# Shaping a nanobody against a selenoprotein W-related protein

A methionine at the end of a helix stands out in this site on the selenoprotein W-related protein from Oxalobacteraceae. The starting nanobody surrounds it with framework residues and all three binding loops, CDR1 to CDR3.

Target: MTTVQLMTVREIRKAGSGMLGEWIAVQDAQGSYKVRCGDIELCTVNGKKTRKFRSLDVLRQALKEEIGVTEFRVQEEQT

Starting nanobody: QVQLQQSGGGLVQAGGSLRLSCAASGRTDDDYTFGWFRQAPGKEREFVGGIYWELGFITYADSVRGRFTISRDDAKATVYLQMNSLKPEDTAVYYCATRDTGSYYSRSDSSVIWGQGTQVTVSS

Structure prediction before any mutation:
């Protein structure tokens, strides 16, 4: 199993969001969303915790404004 | 402006190996961020893997994990893609890519500089 790499907005900007592969919003059982790109998962600066979004509209705006991502897929978390 | 020159492609039988090279020219910083992508005829370009030197990791698409390895040679400003256990479905034009050095801190300007592409053909 590949280990998930937590990355902040600043780290994603350093890597280049267009250099990281396909962006995916993953919905959990509670209806909240997290953001993945391959092995990368978007995290908070404080405590490096998985960043959660309450809706796709909030997520879409954050991806566009914070890392310049305007295209992503949506899927449900497995297991 | 950084320019990328690719080499190393060709025709190989299934199960074989190839090594692709991507040499950067022009002014580059110590921060090397490189990606490998590929595009088969009639399909969208897909991510193969990337090397993110200052962040300390390399990542791969699931379809190539365990078969492809990315490495770099700092003295030559060159990134390599070692492709082992090649399959016919790996046939594609392979592109290396790097980000525009002027976009380090821009939230909206993550632009990508592409190499010219290298054909890899894997025959069964």
């Amino acid at each position: 199993m590949t280990t998930v790499q937590l990355m902040t907005v600043r780290e994603i900007r350093k890597a280049g969001s267009g250099m990281l592969g396909e962006w995916i919003a993953v919905q959990d059982a509670q209806g909240s969303y997290k953001v993945r790109c391959g092995d990368i998962e978007l995290c908070t600066v404080n405590g490096k915790k998985t960043r959660k979004f309450r809706s796709l509209d909030v997520l879409r705006q954050a991806l566009k404004e914070e890392i310049g991502v305007t295209e992503f897929r949506v899927q449900e978390e497995q297991t | 402006q950084v320019q990328l020159q690719q080499s190393g492609g060709g025709l190989v039988q299934a199960g074989g190996s190839l090594r692709l090279s991507c040499a950067a020219s022009g002014r580059t910083d110590d921060d090397y961020t490189f990606g490998w992508f590929r595009q088969a005829p009639g399909k969208e370009r897909e991510f193969v893997g990337g090397i993110y030197w200052e962040l300390g990791f390399i990542t791969y698409a699931d379809s190539v994990r365990g078969r492809f390895t990315i490495s770099r040679d700092d003295a030559k400003a060159t990134v390599y893609l070692q492709m082992n256990s090649l399959k016919p479905e790996d046939t594609a034009v392979y592109y290396c890519a790097t980000r525009d050095t002027g976009s380090y801190y821009s939230r909206s300007d993550s632009s990508v500089i592409w190499g010219q592409g290298t054909q890899v053909t894997v025959s069964s």

That methionine is target Met19. Numbering runs sequentially along each chain, without an antibody scheme. All structures and binding effects here are predictions, and nothing has been measured. Each variant makes changes to the parent, the best binder so far.

## Variant 1

Problem: What follows from changing threonine 33 to glutamate, glycine 35 to tyrosine and arginine 107 to phenylalanine?

Solution: The variant greatly underperforms in silico and has no reliable pose. Binder Thr33 originally rests against target Ala15 and Met19, with Gly35 nearby, so charge and bulk may disrupt this nonpolar fit.

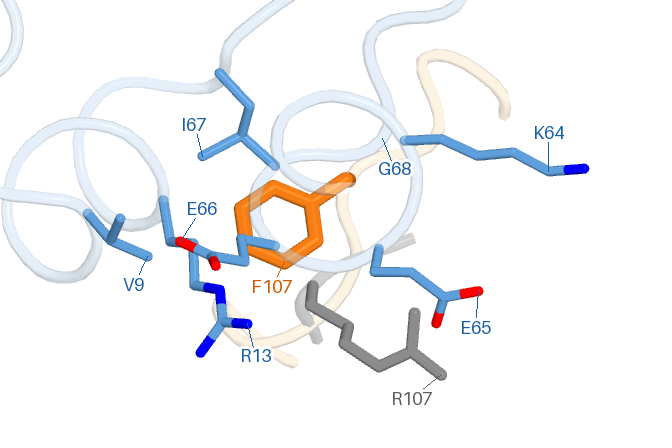
Arginine 107 to phenylalanine, overlaid on the parent's pose near target Arg13 and Glu65, with the old side chain gray, the new orange and the target blue. These views use one predicted model apiece and draw its polar contacts as dashes; some don't hold up in repeat predictions, and the text doesn't count them.

## Variant 2

Problem: How does the binder respond to changing threonine 59 to tyrosine and serine 110 to threonine?

Solution: The pair is computed to be unfavorable. The parent's Thr59, in CDR2, hydrogen-bonds to target Asp39. Tyrosine may hold its hydroxyl too far out, though the new arrangement is uncertain.

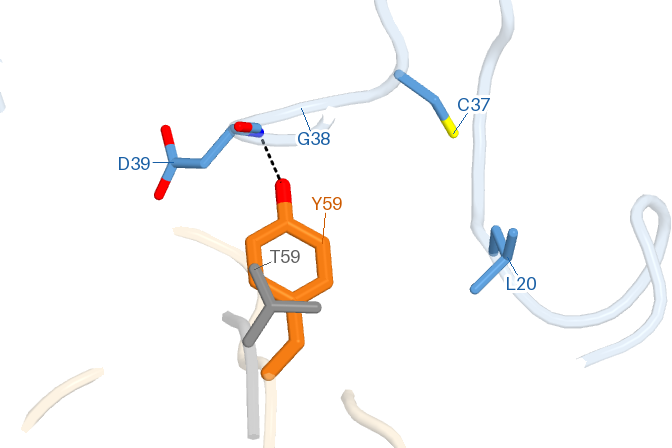
Threonine 59 to tyrosine, beside target Gly38 and Asp39.

## Variant 3

Problem: What if we change tyrosine 52 to tryptophan, arginine 99 to serine and arginine 107 to lysine?

Solution: The computed result is strongly unfavorable. In the parent, Tyr52 and Arg99 hydrogen-bond to the target backbone at Met19 and Lys14, respectively. Both bonds could be lost, but no dependable pose confirms this.

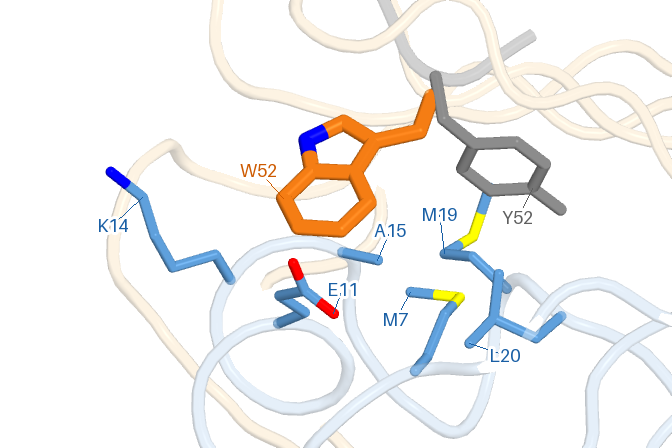
Tyrosine 52 to tryptophan, near target Ala15, Met19 and Leu20.

## Variant 4

Problem: How do threonine 33 to phenylalanine, phenylalanine 34 to tyrosine and serine 106 to aspartate fare together?

Solution: They underperform in silico by a wide margin. The new contacts are unknown, but a ring may not fit where the binder's small Thr33 meets target Ala15 and Met19.

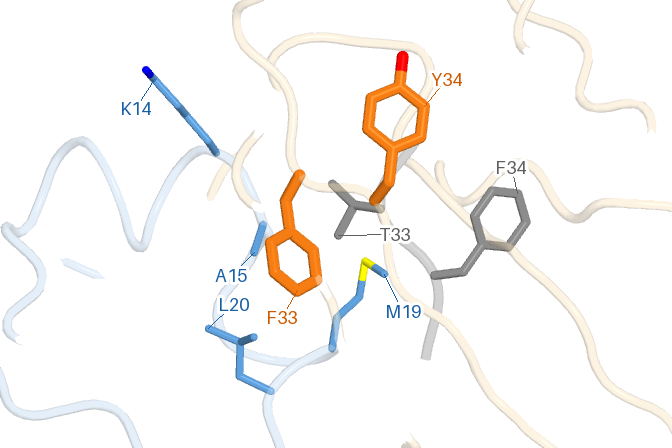
Threonine 33 to phenylalanine and phenylalanine 34 to tyrosine, near target Ala15 and Met19.

## Variant 5

Problem: What comes of changing tyrosine 52 to proline, arginine 99 to asparagine and arginine 107 to serine?

Solution: This set is computed to be highly unfavorable, with no clear placement. Shorter side chains plausibly give up contacts, including binder Arg107's salt bridge to target Glu65, and proline may distort CDR2.

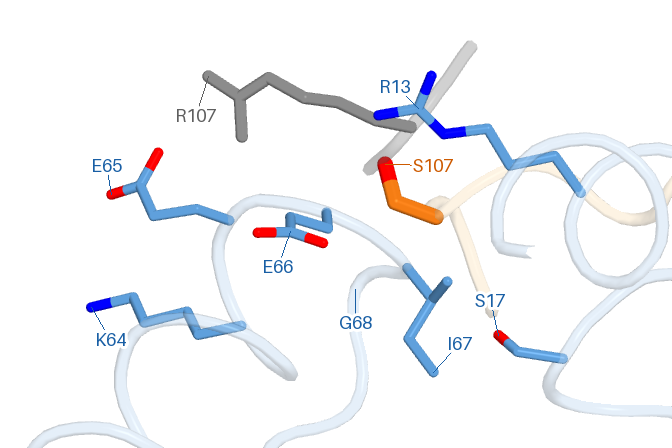
Arginine 107 to serine, overlaid on the parent's pose near target Glu65 and Glu66.

## Variant 6

Problem: What is the effect of glutamate 54 to arginine, arginine 99 to phenylalanine and arginine 107 to glutamate?

Solution: In silico, the variant underperforms. Binder Glu54 and Arg107 originally form salt bridges with target Lys14 and Glu65. Reversing their charges could bring repulsion, although the resulting geometry is unsettled.

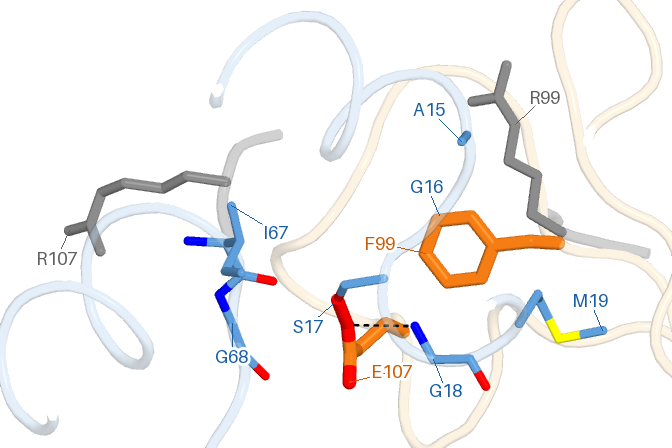
Arginine 99 to phenylalanine and arginine 107 to glutamate, near target Gly16 and Ile67.

## Variant 7

Problem: Where do phenylalanine 34 to methionine, glutamate 54 to aspartate and arginine 107 to leucine leave the design?

Solution: It is about level in silico, so the parent stays. Binder Asp54 preserves the salt bridge to target Lys14, and position 34 still only grazes target Met19. Binder Leu107 gives up the bonds to target Glu65 and lies against target Arg13, Ile67 and Gly68, suggesting that nonpolar contact can replace a charge pair here.

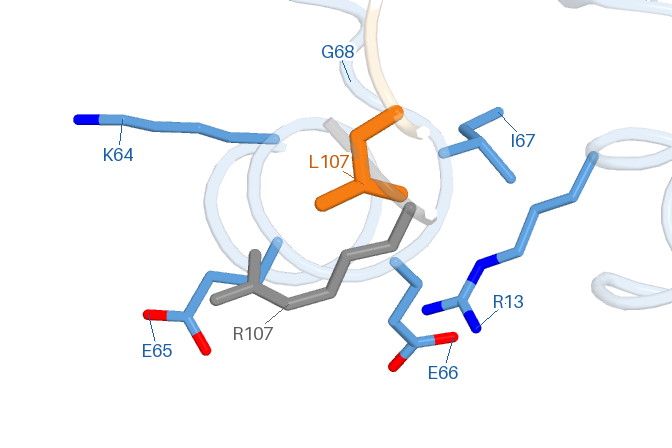
Arginine 107 to leucine, among target Arg13, Glu65 and Ile67.

## Variant 8

Problem: What happens on changing phenylalanine 34 to tyrosine, tyrosine 52 to phenylalanine and arginine 99 to serine?

Solution: The combination is computed to be unfavorable and yields no trustworthy pose. Binder position 52 loses its hydroxyl, and serine probably cannot match Arg99's reach along target Lys14 to Gly16.

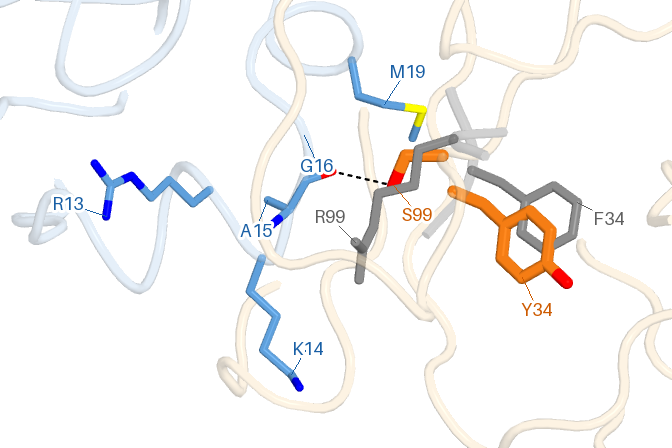
Arginine 99 to serine and phenylalanine 34 to tyrosine, near target Lys14 and Met19.

## Variant 9

Problem: How does a variant with threonine 59 to asparagine, arginine 99 to tryptophan and valine 112 to methionine compare?

Solution: It underperforms the parent in silico. The original residues touch target Asp39, Lys14 and Met19, respectively. Larger CDR3 side chains might crowd the helix, but the pose is too uncertain to tell.

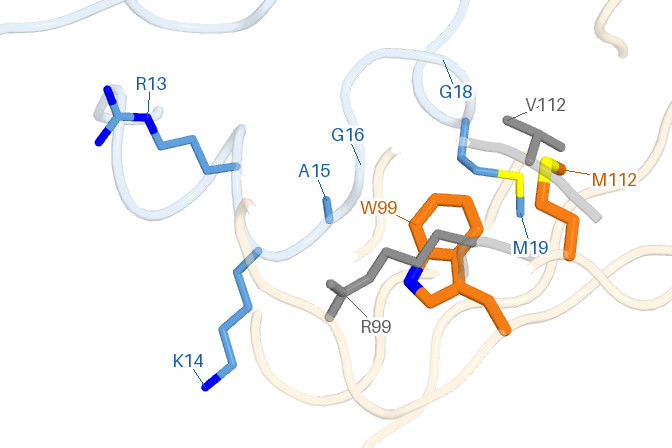
Arginine 99 to tryptophan and valine 112 to methionine, near target Gly16 and Met19.

## Variant 10

Problem: What results from tyrosine 52 to phenylalanine, tyrosine 104 to glutamine and arginine 107 to histidine?

Solution: The computed effect is unfavorable. With no firm pose, lost polar bonds to target Met19's backbone and to target Glu65 remain only a possible explanation.

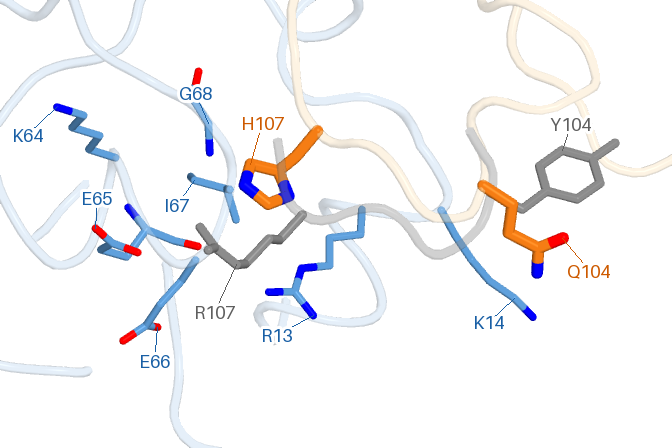
Arginine 107 to histidine and tyrosine 104 to glutamine, overlaid on the parent's pose near target Arg13, Lys14 and Glu65.

## Variant 11

Problem: What if the changes are tyrosine 52 to glutamine and arginine 107 to proline?

Solution: The variant roughly ties in silico and is not kept. Binder Gln52 touches only target Ala15, Pro107 has no lasting contact, and binder Ala97 and Arg99 also lose interactions. New hydrogen bonds may compensate, from binder Thr33 to target Ala15's backbone and from binder Ile58's backbone to target Gln5.

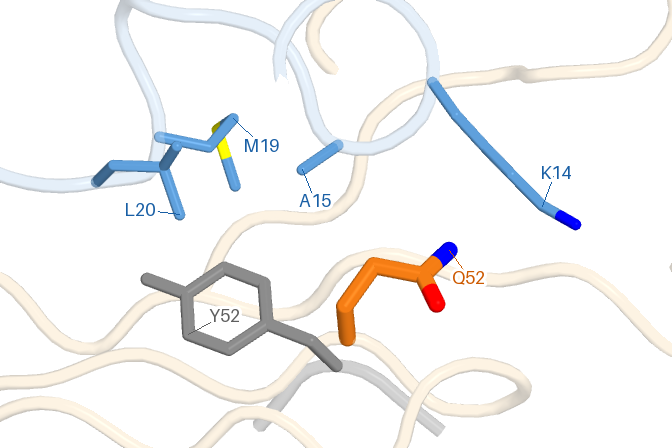
Tyrosine 52 to glutamine, near target Ala15 and Met19.

## Variant 12

Problem: How do threonine 98 to methionine, arginine 99 to glutamate and arginine 107 to histidine perform?

Solution: These CDR3 changes are computed to be very unfavorable. Binder Arg99 originally donates a hydrogen bond to target Lys14's backbone. Glutamate cannot, and may be repelled by the helix's carbonyl oxygens, though its placement is unknown.

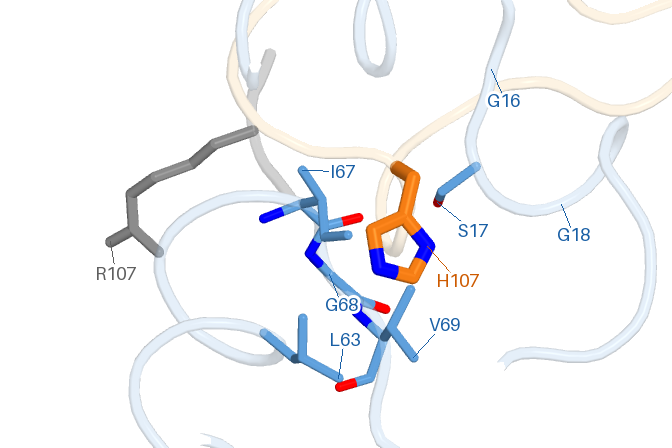
Arginine 107 to histidine, overlaid on the parent's pose near target Ile67 and Gly68.

## Variant 13

Problem: What follows from threonine 101 to serine, arginine 107 to leucine and valine 112 to isoleucine?

Solution: This variant outperforms in silico and becomes the parent. Binder Leu107 trades the salt bridge with target Glu65 for contact with target Arg13, Ile67 and Gly68, removing a positive charge from beside Arg13. The binder's larger Ile112 stays against target Met19, Ser101 makes no stable contact, and Arg99 loses its bond to the target backbone. Since Leu107 also appears in the tie of variant 7, the accompanying changes probably matter.

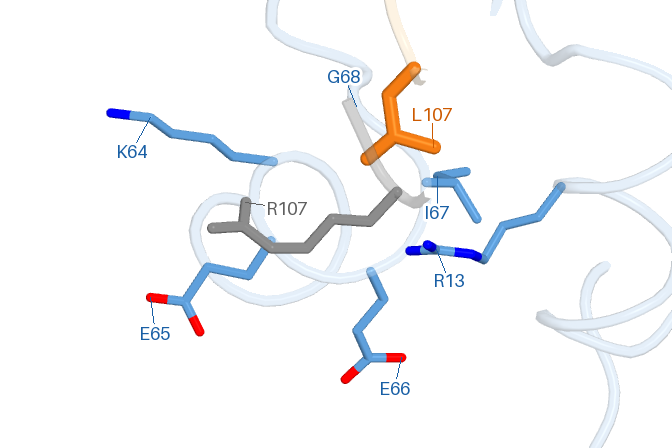
Arginine 107 to leucine, with the old binder overlaid on the new pose near target Arg13, Ile67 and Gly68.

## Variant 14

Problem: What comes of threonine 33 to valine, tyrosine 52 to isoleucine and serine 108 to glycine?

Solution: The set is computed to be favorable, and all three carry forward. In this parent, Tyr52 touches only target Ala15, whereas Ile52 also reaches target Met7 and Leu20. Binder Val33 keeps threonine's contacts with target Ala15 and Met19, with a methyl replacing the hydroxyl. Both plausibly suit this nonpolar patch, while position 108 has no persistent partner.

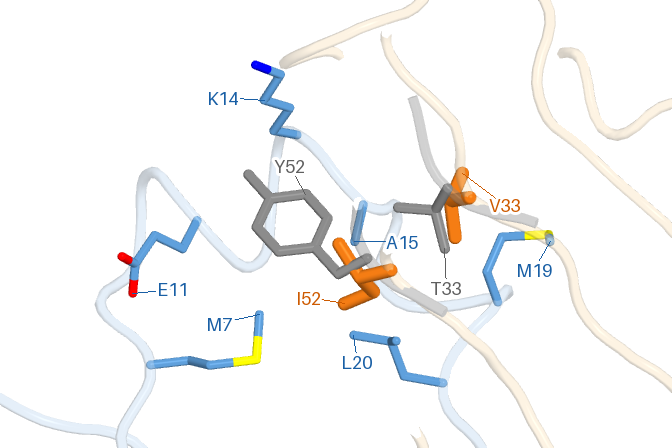
Tyrosine 52 to isoleucine and threonine 33 to valine, near target Met7, Ala15, Met19 and Leu20.

## Variant 15

Problem: How does the design respond to isoleucine 52 to leucine, phenylalanine 57 to leucine and threonine 98 to aspartate?

Solution: It underperforms severely in silico, without a credible pose. Reshaping binder Ile52 and removing Phe57's ring from target Gln5, Asp39 and Ile40 may loosen CDR2. Aspartate may also bring charge too near target Met19.

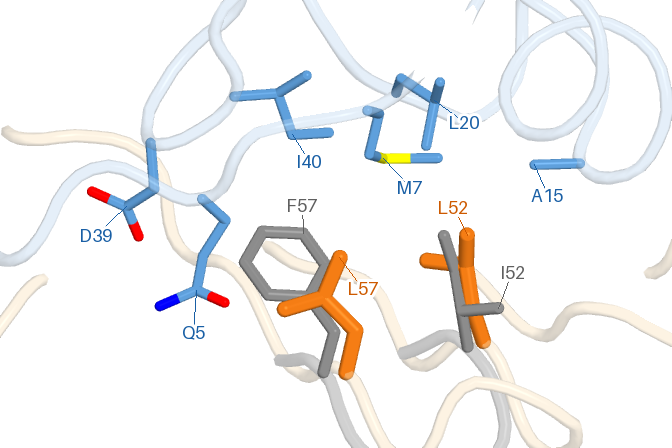
Isoleucine 52 to leucine and phenylalanine 57 to leucine, near target Gln5, Met7 and Ile40.

## Variant 16

Problem: What is the effect of phenylalanine 34 to methionine and tryptophan 53 to leucine?

Solution: The pair outperforms in silico, giving a new parent. Before and after, position 34 merely brushes target Met19 and position 53 has no regular contact, so the effect may come through loop shape. Binder Tyr32 gains a hydrogen bond to target Glu11's backbone, and binder Leu55 meets the same residue. Binder Phe57 shifts from target Asp39 and Ile40 to Met7.

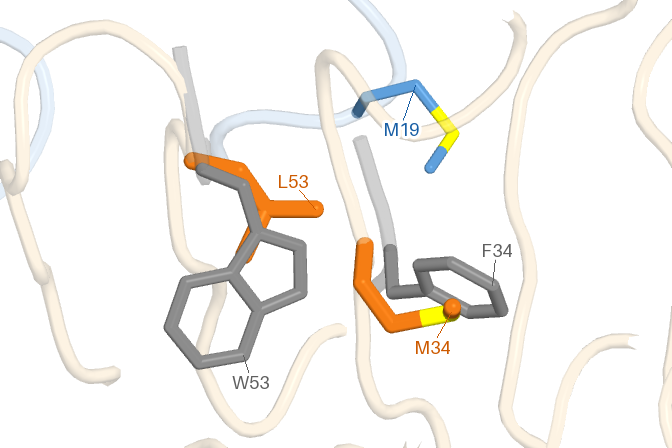
Phenylalanine 34 to methionine and tryptophan 53 to leucine, with target Met19.

## Variant 17

Problem: What happens on changing threonine 28 to isoleucine and valine 33 to threonine?

Solution: The result is computed to be strongly unfavorable. Binder Thr33 adds a hydrogen bond to target Ala15's backbone, and binder Asp31 gains a salt bridge to target Lys14. However, binder Tyr32 loses its hold on target Glu11, Lys14 and Ala15, which may outweigh those gains. Position 28 has no steady contact but could also alter CDR1.

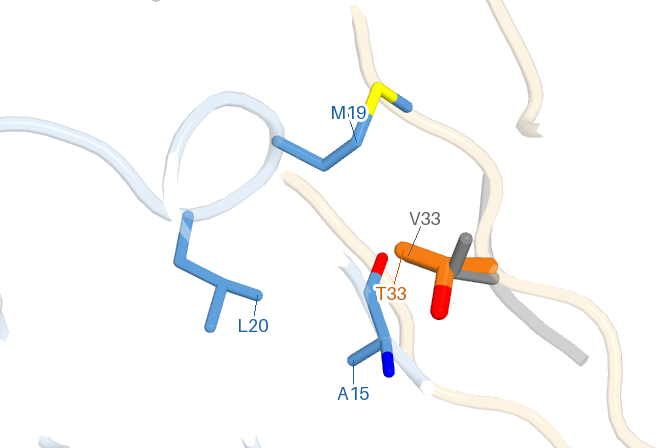
Valine 33 to threonine, beside target Ala15 and Met19.

## Variant 18

Problem: How do threonine 59 to arginine, alanine 97 to leucine and threonine 98 to valine fare?

Solution: In silico they underperform heavily, and the pose is unresolved. Leucine may overfill the space where binder Ala97 meets target Met19. Arginine complements target Asp39 in charge but may be too long to keep binder Thr59's bond to that residue's backbone.

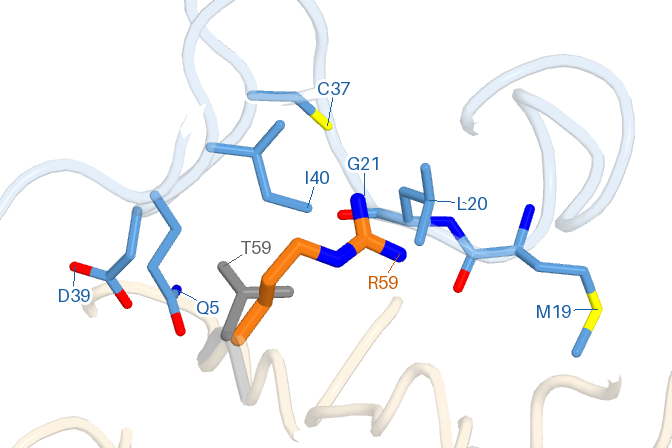
Threonine 59 to arginine, overlaid on the parent's pose near target Asp39 and Ile40.

## The final design

Variant 16 is the best overall and far outperforms the start in silico, combining the changes of variants 13, 14 and 16. Its predicted interface carries moderate confidence.

Final nanobody: QVQLQQSGGGLVQAGGSLRLSCAASGRTDDDYVMGWFRQAPGKEREFVGGIILELGFITYADSVRGRFTISRDDAKATVYLQMNSLKPEDTAVYYCATRDSGSYYSLGDSSIIWGQGTQVTVSS

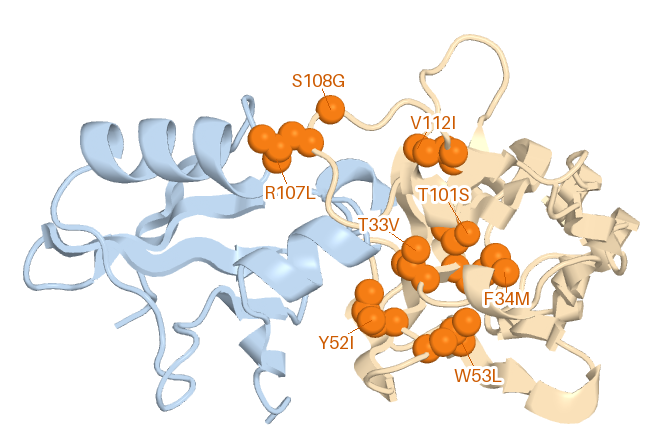
The final complex, with the target pale blue, the binder pale orange and side chains that differ from the start as orange spheres.

## What this target wants

The predictions favor a largely nonpolar enclosure for target Met19, built from binder Val33, Phe37, Phe47, Ala97 and Ile112. They also favor aliphatic side chains nearby: binder Ile52 against target Met7 and Leu20, and binder Leu107 against target Arg13 and Ile67.

Polar contacts line the rim. An acid at binder position 54 pairs with target Lys14, while binder Thr59 and Arg65 hold target Asp39. Binder Tyr32, Arg99 and Tyr105 hydrogen-bond to the target helix's backbone.

The predictions argue against bulk or charge at binder position 33, enlarging positions 35 or 97, and replacing Thr59 or Arg99, although each was tried only alongside other changes. They favor a close fit around the target's methionine, and give no reason to add polar bonds at the cost of existing packing.